Nanobody variants against Escherichia coli ElaA

The target is protein ElaA from Escherichia coli: MIEWQDLHHSELSVSQLYALLQLRCAVFVVEQNCPYQDIDGDDLTGDNRHILGWKNDELVAYARILKSDDDLEPVVIGRVIVSEALRGEKVGQQLMSKTLETCTHHWPDKPVYLGAQAHLQNFYQSFGFIPVTEVYEEDGIPHIGMAREVIQA

The starting nanobody, numbered sequentially along its chain: QWQLVESGGGLVQAGGSLRLSCTASGFLVEYFPIGWYRQTAGNEREWVAFISHRGITKYADSVKGRFTISRDNAKNTVYLQMNSLKPEDTAVYYCATRLVEHGRLRKYWGQGTPVTVSS

In silico complex, binder last:
């Protein structure tokens, strides 16, 4: 059973921050061999939030939510991770459901954007995201920009 | 590969009108906020007008009532209709947007289109 935390960046303890950066490094830098700077300066600013999923005191799932204080800017989800040992639609579905609940709670009138690896397009479409760019390469991996619109009455 | 291309600039007499176009490729303008900016020699770029993905428009005070921003999703193009032009509107005009790259928003600019308003 995964225990979920939804934390404003100012609520992160040093240990929580270390754990999420360690997980991002293991996945994006070491496993995926992506040569861009993963710690990009956006982890501890603005209204940014972190979704952490814990199993047996181990961080096994994570997503980052970026929102500036500019009312006209969208919400951006990134750094979506499910631990390799737990990979499956159920844990990934829980992570995305929690992440979108947070987005809807804090910014109910804002669209949500992400840049998806192209092979995950159908997964994100199941949460209401639609493709809004052509396929593009990012660090040698095909990506597609996707947006989830605000539900209008 | 995204691209923004401005067009429609030129020379016009004071009191005249111009319509600028910003055509995008690689992404759908319908889903991204687009802004117009302008720059005179020796100065920083100045925000002029904005259209959100929902079609909400905003204008700088200096152009309010004279400029209108609009969008044609079928042509993937955002327009700036500039009426009652004044010599102080002389500038290079740029469109810009923000796109997601490496999990965050990055700003992208067109190459610019020059506008000269003669007195």
């Amino acid at each position: 059973m995964i225990e979920w935390q939804d934390l404003h960046h100012s609520e992160l303890s040093v240990s929580q921050l270390y754990a999420l950066l360690q997980l991002r490094c293991a996945v994006f830098v070491v496993e995926q061999n992506c040569p861009y700077q993963d710690i990009d300066g956006d982890d501890l600013t603005g209204d940014n939030r972190h979704i952490l999923g814990w199993k047996n005191d181990e961080l096994v799932a994570y997503a980052r939510i970026l929102k500036s204080d500019d009312d006209l800017e969208p919400v951006v989800i990134g750094r979506v991770i499910v631990s390799e040992a737990l990979r499956g639609e159920k844990v990934g579905q829980q992570l995305m459901s929690k992440t979108l609940e947070t987005c809807t709670h804090h910014w109910p009138d804002k669209p949500v954007y992400l840049g998806a690896q192209a092979h995950l397009q159908n997964f994100y479409q199941s949460f209401g995201f639609i493709p809004v760019t052509e396929v593009y390469e990012e660090d040698g991996i095909p990506h597609i920009g996707m947006a989830r619109e605000v539900i209008q009455a | 590969q995204w691209q923004l291309v401005e067009s429609g600039g030129g020379l016009v007499q004071a009191g005249g009108s111009l319509r600028l176009s910003c055509t995008a490729s690689g992404f759908l303008v319908e889903y991204f906020p687009i802004g117009w900016y302008r720059q005179t020699a020796g100065n920083e770029r100045e925000w002029v007008a904005f259209i959100s993905h929902r079609g909400i428009t905003k204008y700088a005070d200096s152009v309010k009532g004279r400029f209108t921003i609009s969008r044609d999703n079928a042509k993937n193009t955002v327009y700036l209709q500039m009426n009652s032009l004044k010599p102080e509107d002389t500038a290079v005009y740029y469109c810009a947007t923000r796109l997601v790259e490496h999990g965050r928003l990055r700003k992208y600019w067109g190459q610019g289109t020059p506008v000269t308003v003669s007195s």

Every structure and binding outcome here comes from prediction, and none has been measured.

1. What does R104→K in the binder's CDR3 do to the starting design? Result: The two rank about the same, so the start remains the running best. Like arginine, lysine forms a salt bridge with target D42, rests against target D40 and hydrogen bonds to its backbone. Either long, positive side chain appears to suit this acidic loop.

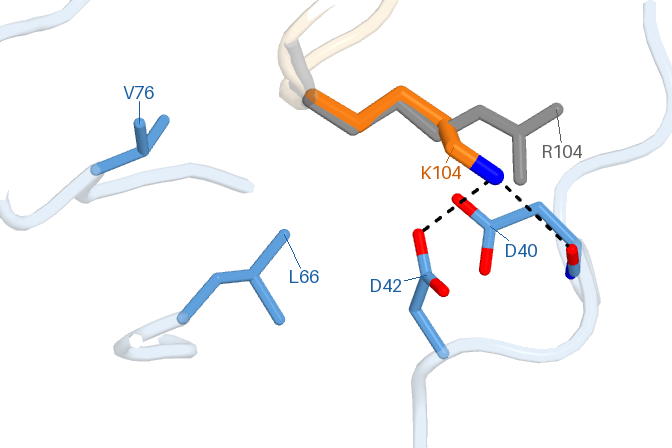
R104→K beside target D40 and D42, with the old side chain in gray, the new one in orange and target residues in blue. Throughout, dashed lines are the polar contacts of just the one model drawn; a bond that most other predictions lack is treated as absent in the text.

2. How does the binder fare with Y31→I in CDR1 plus R98→T and G103→V in CDR3? Result: It is far less likely to bind, by the model, and the mutations are dropped. In the running best, Y31 lies against target I130, V132 and E149, R98 pairs with target E73, and the G103 backbone hydrogen bonds to target R64. The variant cannot be placed reliably. Lost aromatic packing, lost charge or crowding could each contribute, but this design cannot separate them.

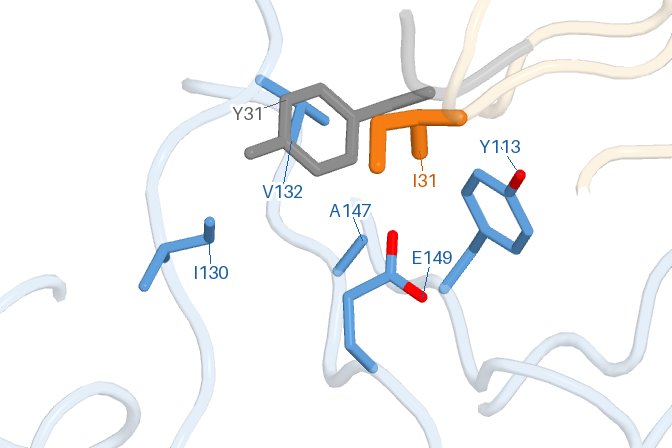
Y31→I with target Y113, I130, V132 and E149.

3. What follows from pairing H102→Q with G103→D in CDR3? Result: Predicted binding is essentially unchanged, and the start stays. Q102 keeps histidine's hydrogen bonds to target R79, E138 and D139 but gives up packing against Y36 and D139. Binder D103 gains a salt bridge with target R79 while sitting near the like charge of E138, so gains and costs may cancel.

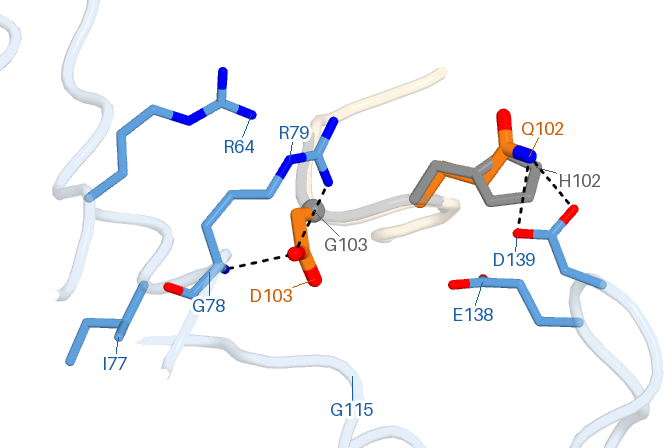
H102→Q and G103→D among target R64, G78, R79, E138 and D139.

4. Does F50→Y in CDR2 change the ranking? Result: The design scores level with the running best and is not kept. Either ring rests against target L72, and the added hydroxyl finds no hydrogen-bond partner on the target.

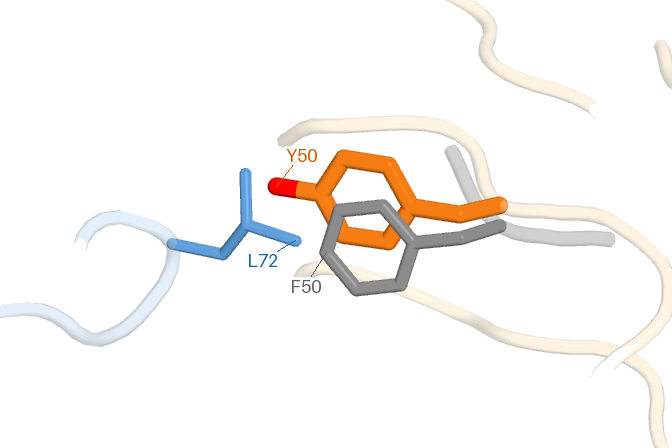
F50→Y next to target L72.

5. What happens when G26→H and Y31→H in CDR1 accompany G103→V? Result: The design ranks far worse and is set aside. Originally, binder G26 makes a backbone hydrogen bond with target E134, Y31 covers target I130 and V132, and G103 bonds to target R64. No dependable complex emerges after mutation. G103→V also appears in design 2, which casts suspicion on valine without isolating it.

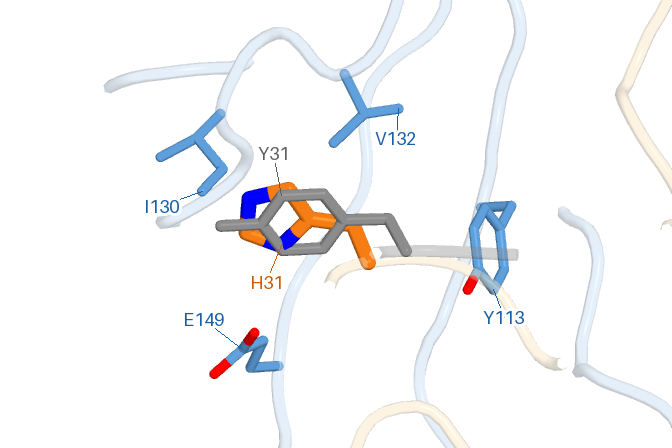
Y31→H with target Y113, I130, V132 and E149.

6. What is the effect of G103→W alone? Result: It is predicted to weaken binding greatly, leaving the start as the running best. Glycine approaches closely enough for its backbone to bond to target R64, whereas the tryptophan variant has no trustworthy placement. The large, rigid ring probably does not fit here.

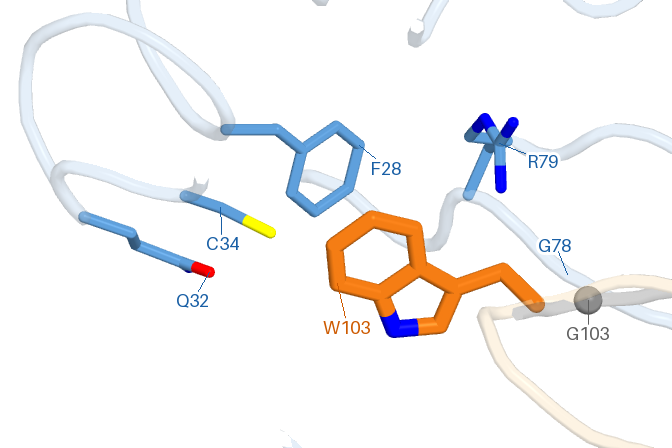
G103→W with target F28, Q32, C34, G78 and R79.

7. What is the effect of G103→D alone? Result: The design scores slightly above the start and becomes the running best. In place of glycine's bond to target R64, aspartate touches target G78, hydrogen bonds to the backbone of R79 and forms a salt bridge with its side chain. The site seems to have room for a short acidic group that complements the arginine.

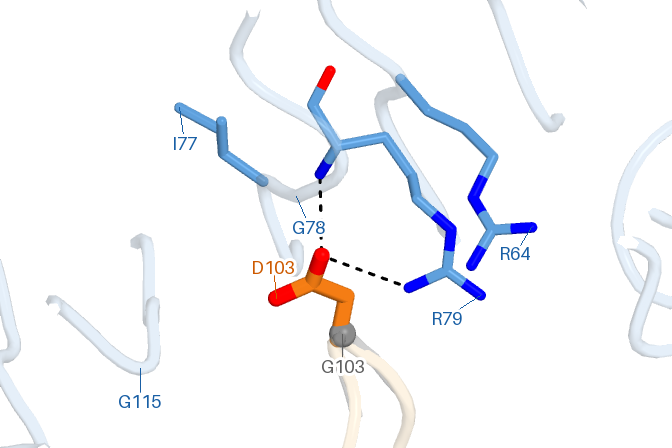
G103→D beside target R64, G78 and R79.

8. With D103 in the binder, how does F32→M in CDR1 compare? Result: It ranks slightly worse, so F32 stays. Methionine contacts target Y113 and V132, as phenylalanine does, while other contacts shift in both directions. A flat ring may fit this surface a little better than a flexible chain.

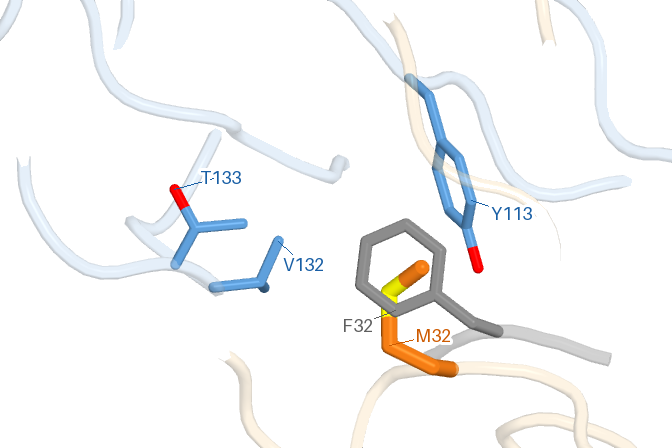
F32→M against target Y113, V132 and T133.

9. Where does H102→N in CDR3 leave the design? Result: It is less likely to bind, by the model, and H102 is retained. Asparagine preserves the backbone hydrogen bonds to target R79 and E138, but loses packing against Y36 and D139 and the hydrogen bond to D139. Binder D103 also ends up near the negative charge of target E138. Asparagine may be too short to fill this site.

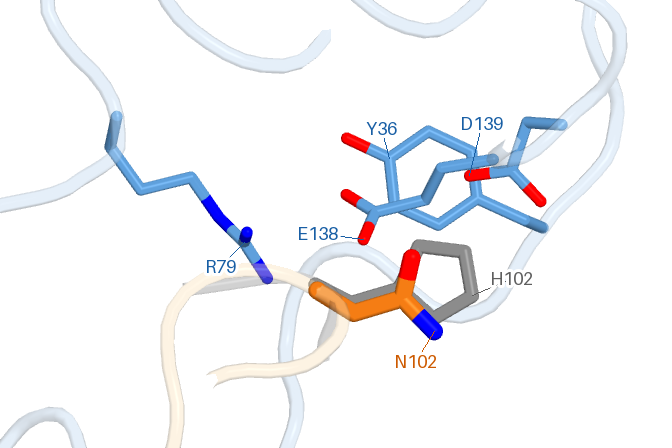
H102→N among target Y36, R79, E138 and D139.

10. What comes of combining H53→Q in CDR2 with R98→K and H102→Q in CDR3? Result: Together they are predicted to strengthen binding slightly, and all three join the running best. Q53 only grazes target P111, where histidine was packed. K98 keeps the salt bridge to target E73 and adds packing against it. Q102 holds the backbone bonds to target R79 and E138 but loses contact with Y36 and D139. The contacts do not clearly explain the gain, and no single mutation can be credited.

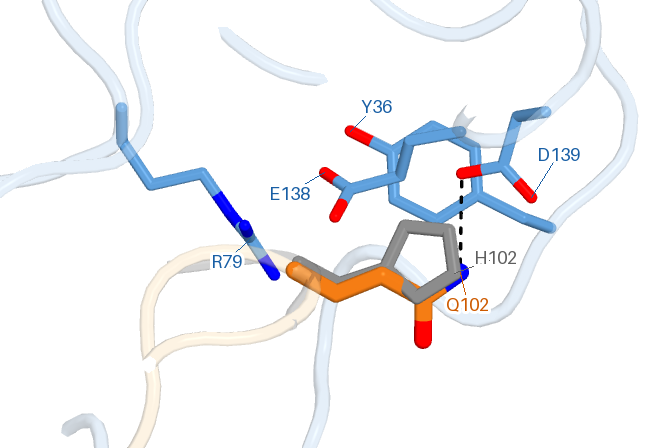
H102→Q among target Y36, R79, E138 and D139.

11. Does L28→K in CDR1 make a difference? Result: The design ranks alongside the running best and is not adopted. Both residues lie against target V132 and bond to it backbone to backbone. That bond needs no particular side chain, which may explain the tolerance for a new charge.

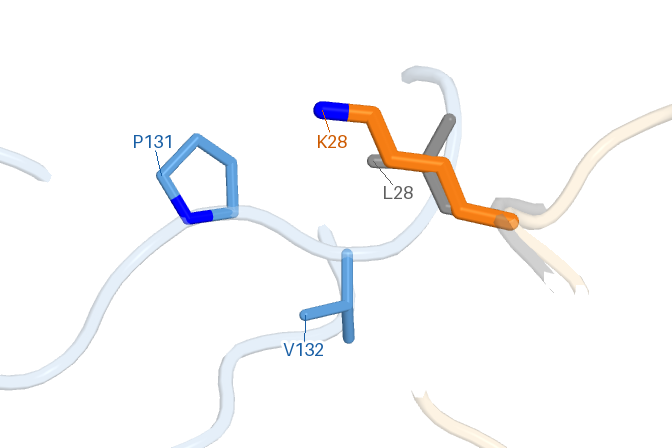
L28→K beside target P131 and V132.

12. How does the binder respond to P33→V in CDR1? Result: It is more likely to bind, by the model, and V33 is carried forward. Proline only brushes target L72 and Y113, and valine only brushes L72, so direct contacts do not account for the gain. Replacing proline frees the backbone and restores its amide hydrogen, which might help the loop settle.

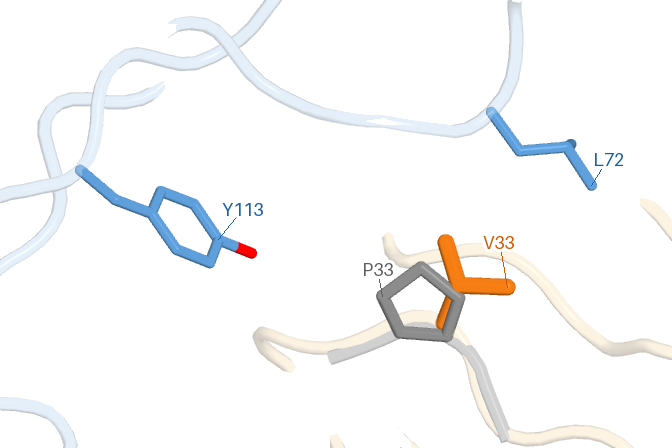
P33→V near target L72 and Y113.

13. What happens if D103→G now restores the starting residue? Result: Predicted binding hardly moves, and D103 stays. Glycine gives up the contacts with target G78 and R79 and recovers the backbone bond to R64. The salt bridge thus appears dispensable in this background, consistent with aspartate's merely slight advantage in design 7.

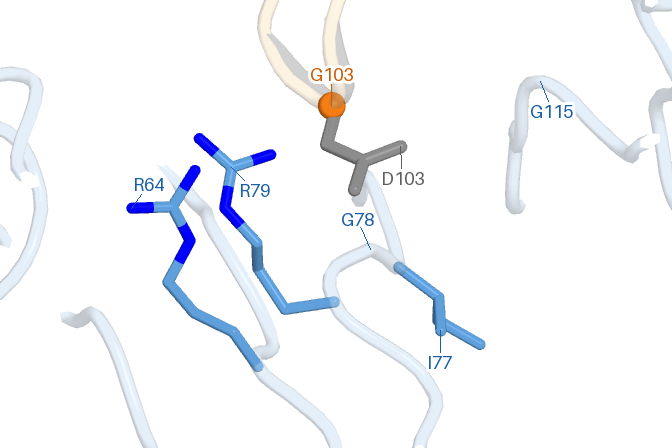
D103→G beside target R64, G78 and R79.

14. How does F32→H in CDR1 rank? Result: It scores about even with the running best, which keeps F32. Histidine sits against target Y113 and V132 just as phenylalanine does. Taken with methionine's small setback, this suggests that ring shape matters more here than strong hydrophobicity.

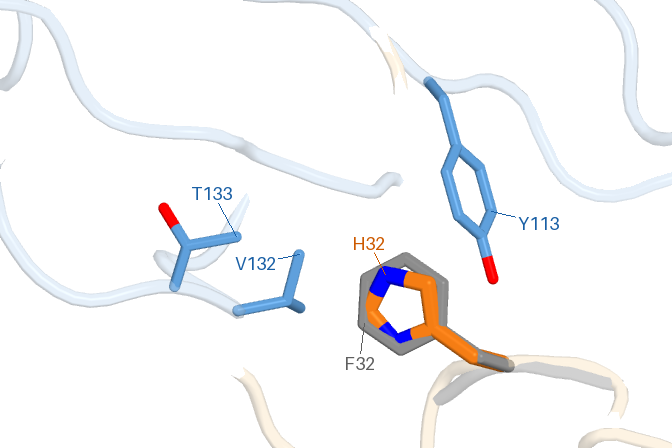
F32→H against target Y113, V132 and T133.

15. What do L28→K and F50→Y do together? Result: The design scores slightly above the running best and replaces it. K28 keeps the backbone bond to target V132 but no longer packs against it, Y50 maintains the contact with target L72, and binder V100 loses touch with target Y113. These changes offer no evident reason for the gain, and each mutation alone is neutral in an earlier background.

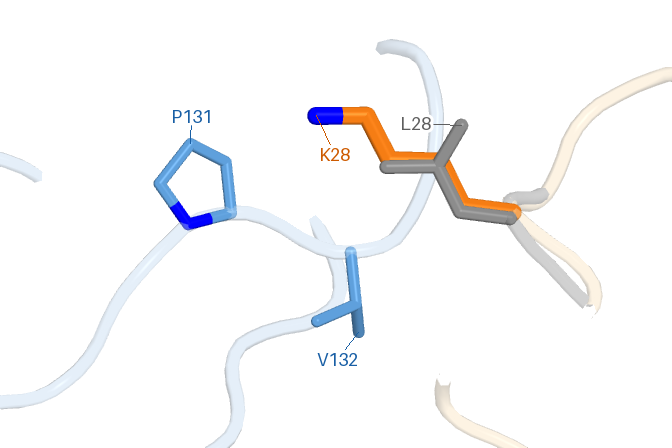
L28→K beside target P131 and V132.

Design 15 is the best overall and ranks far better than the start. It carries L28→K, P33→V, F50→Y, H53→Q, R98→K, H102→Q and G103→D.

Its sequence: QWQLVESGGGLVQAGGSLRLSCTASGFKVEYFVIGWYRQTAGNEREWVAYISQRGITKYADSVKGRFTISRDNAKNTVYLQMNSLKPEDTAVYYCATKLVEQDRLRKYWGQGTPVTVSS

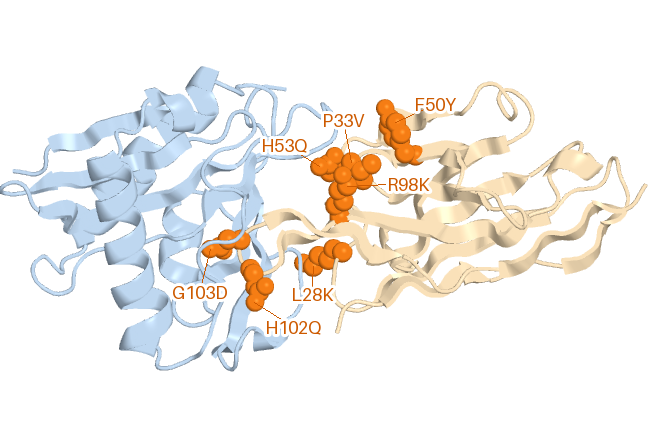
The whole final complex, with ElaA in pale blue, the nanobody in pale orange and side chains that differ from the start as orange spheres.

Against ElaA, the predictions favor a CDR3 that matches the target's charges: lysine or arginine at binder position 98 for target E73, and at 104 for target D40 and D42. Hydrophobic binder residues V100 and L105 cover the area around target V76, though neither is varied. Position 102 bonds through its backbone to target R79 and E138 and accepts histidine or glutamine. Position 103 suits glycine or aspartate, with at most a slight edge for aspartate.

In CDR1, the modelled interface rests on backbone bonds from binder positions 26 and 28 to target E134 and V132, and on rings at 31 and 32 near target Y113 and V132. Valine is favored over proline at binder position 33, and in CDR2 either phenylalanine or tyrosine at 50 serves against target L72. The predictions argue against tryptophan at 103, asparagine at 102 and, mildly, methionine at 32. They also strongly disfavor the combinations that replace binder Y31 and put valine at 103, although the share of each mutation is unresolved.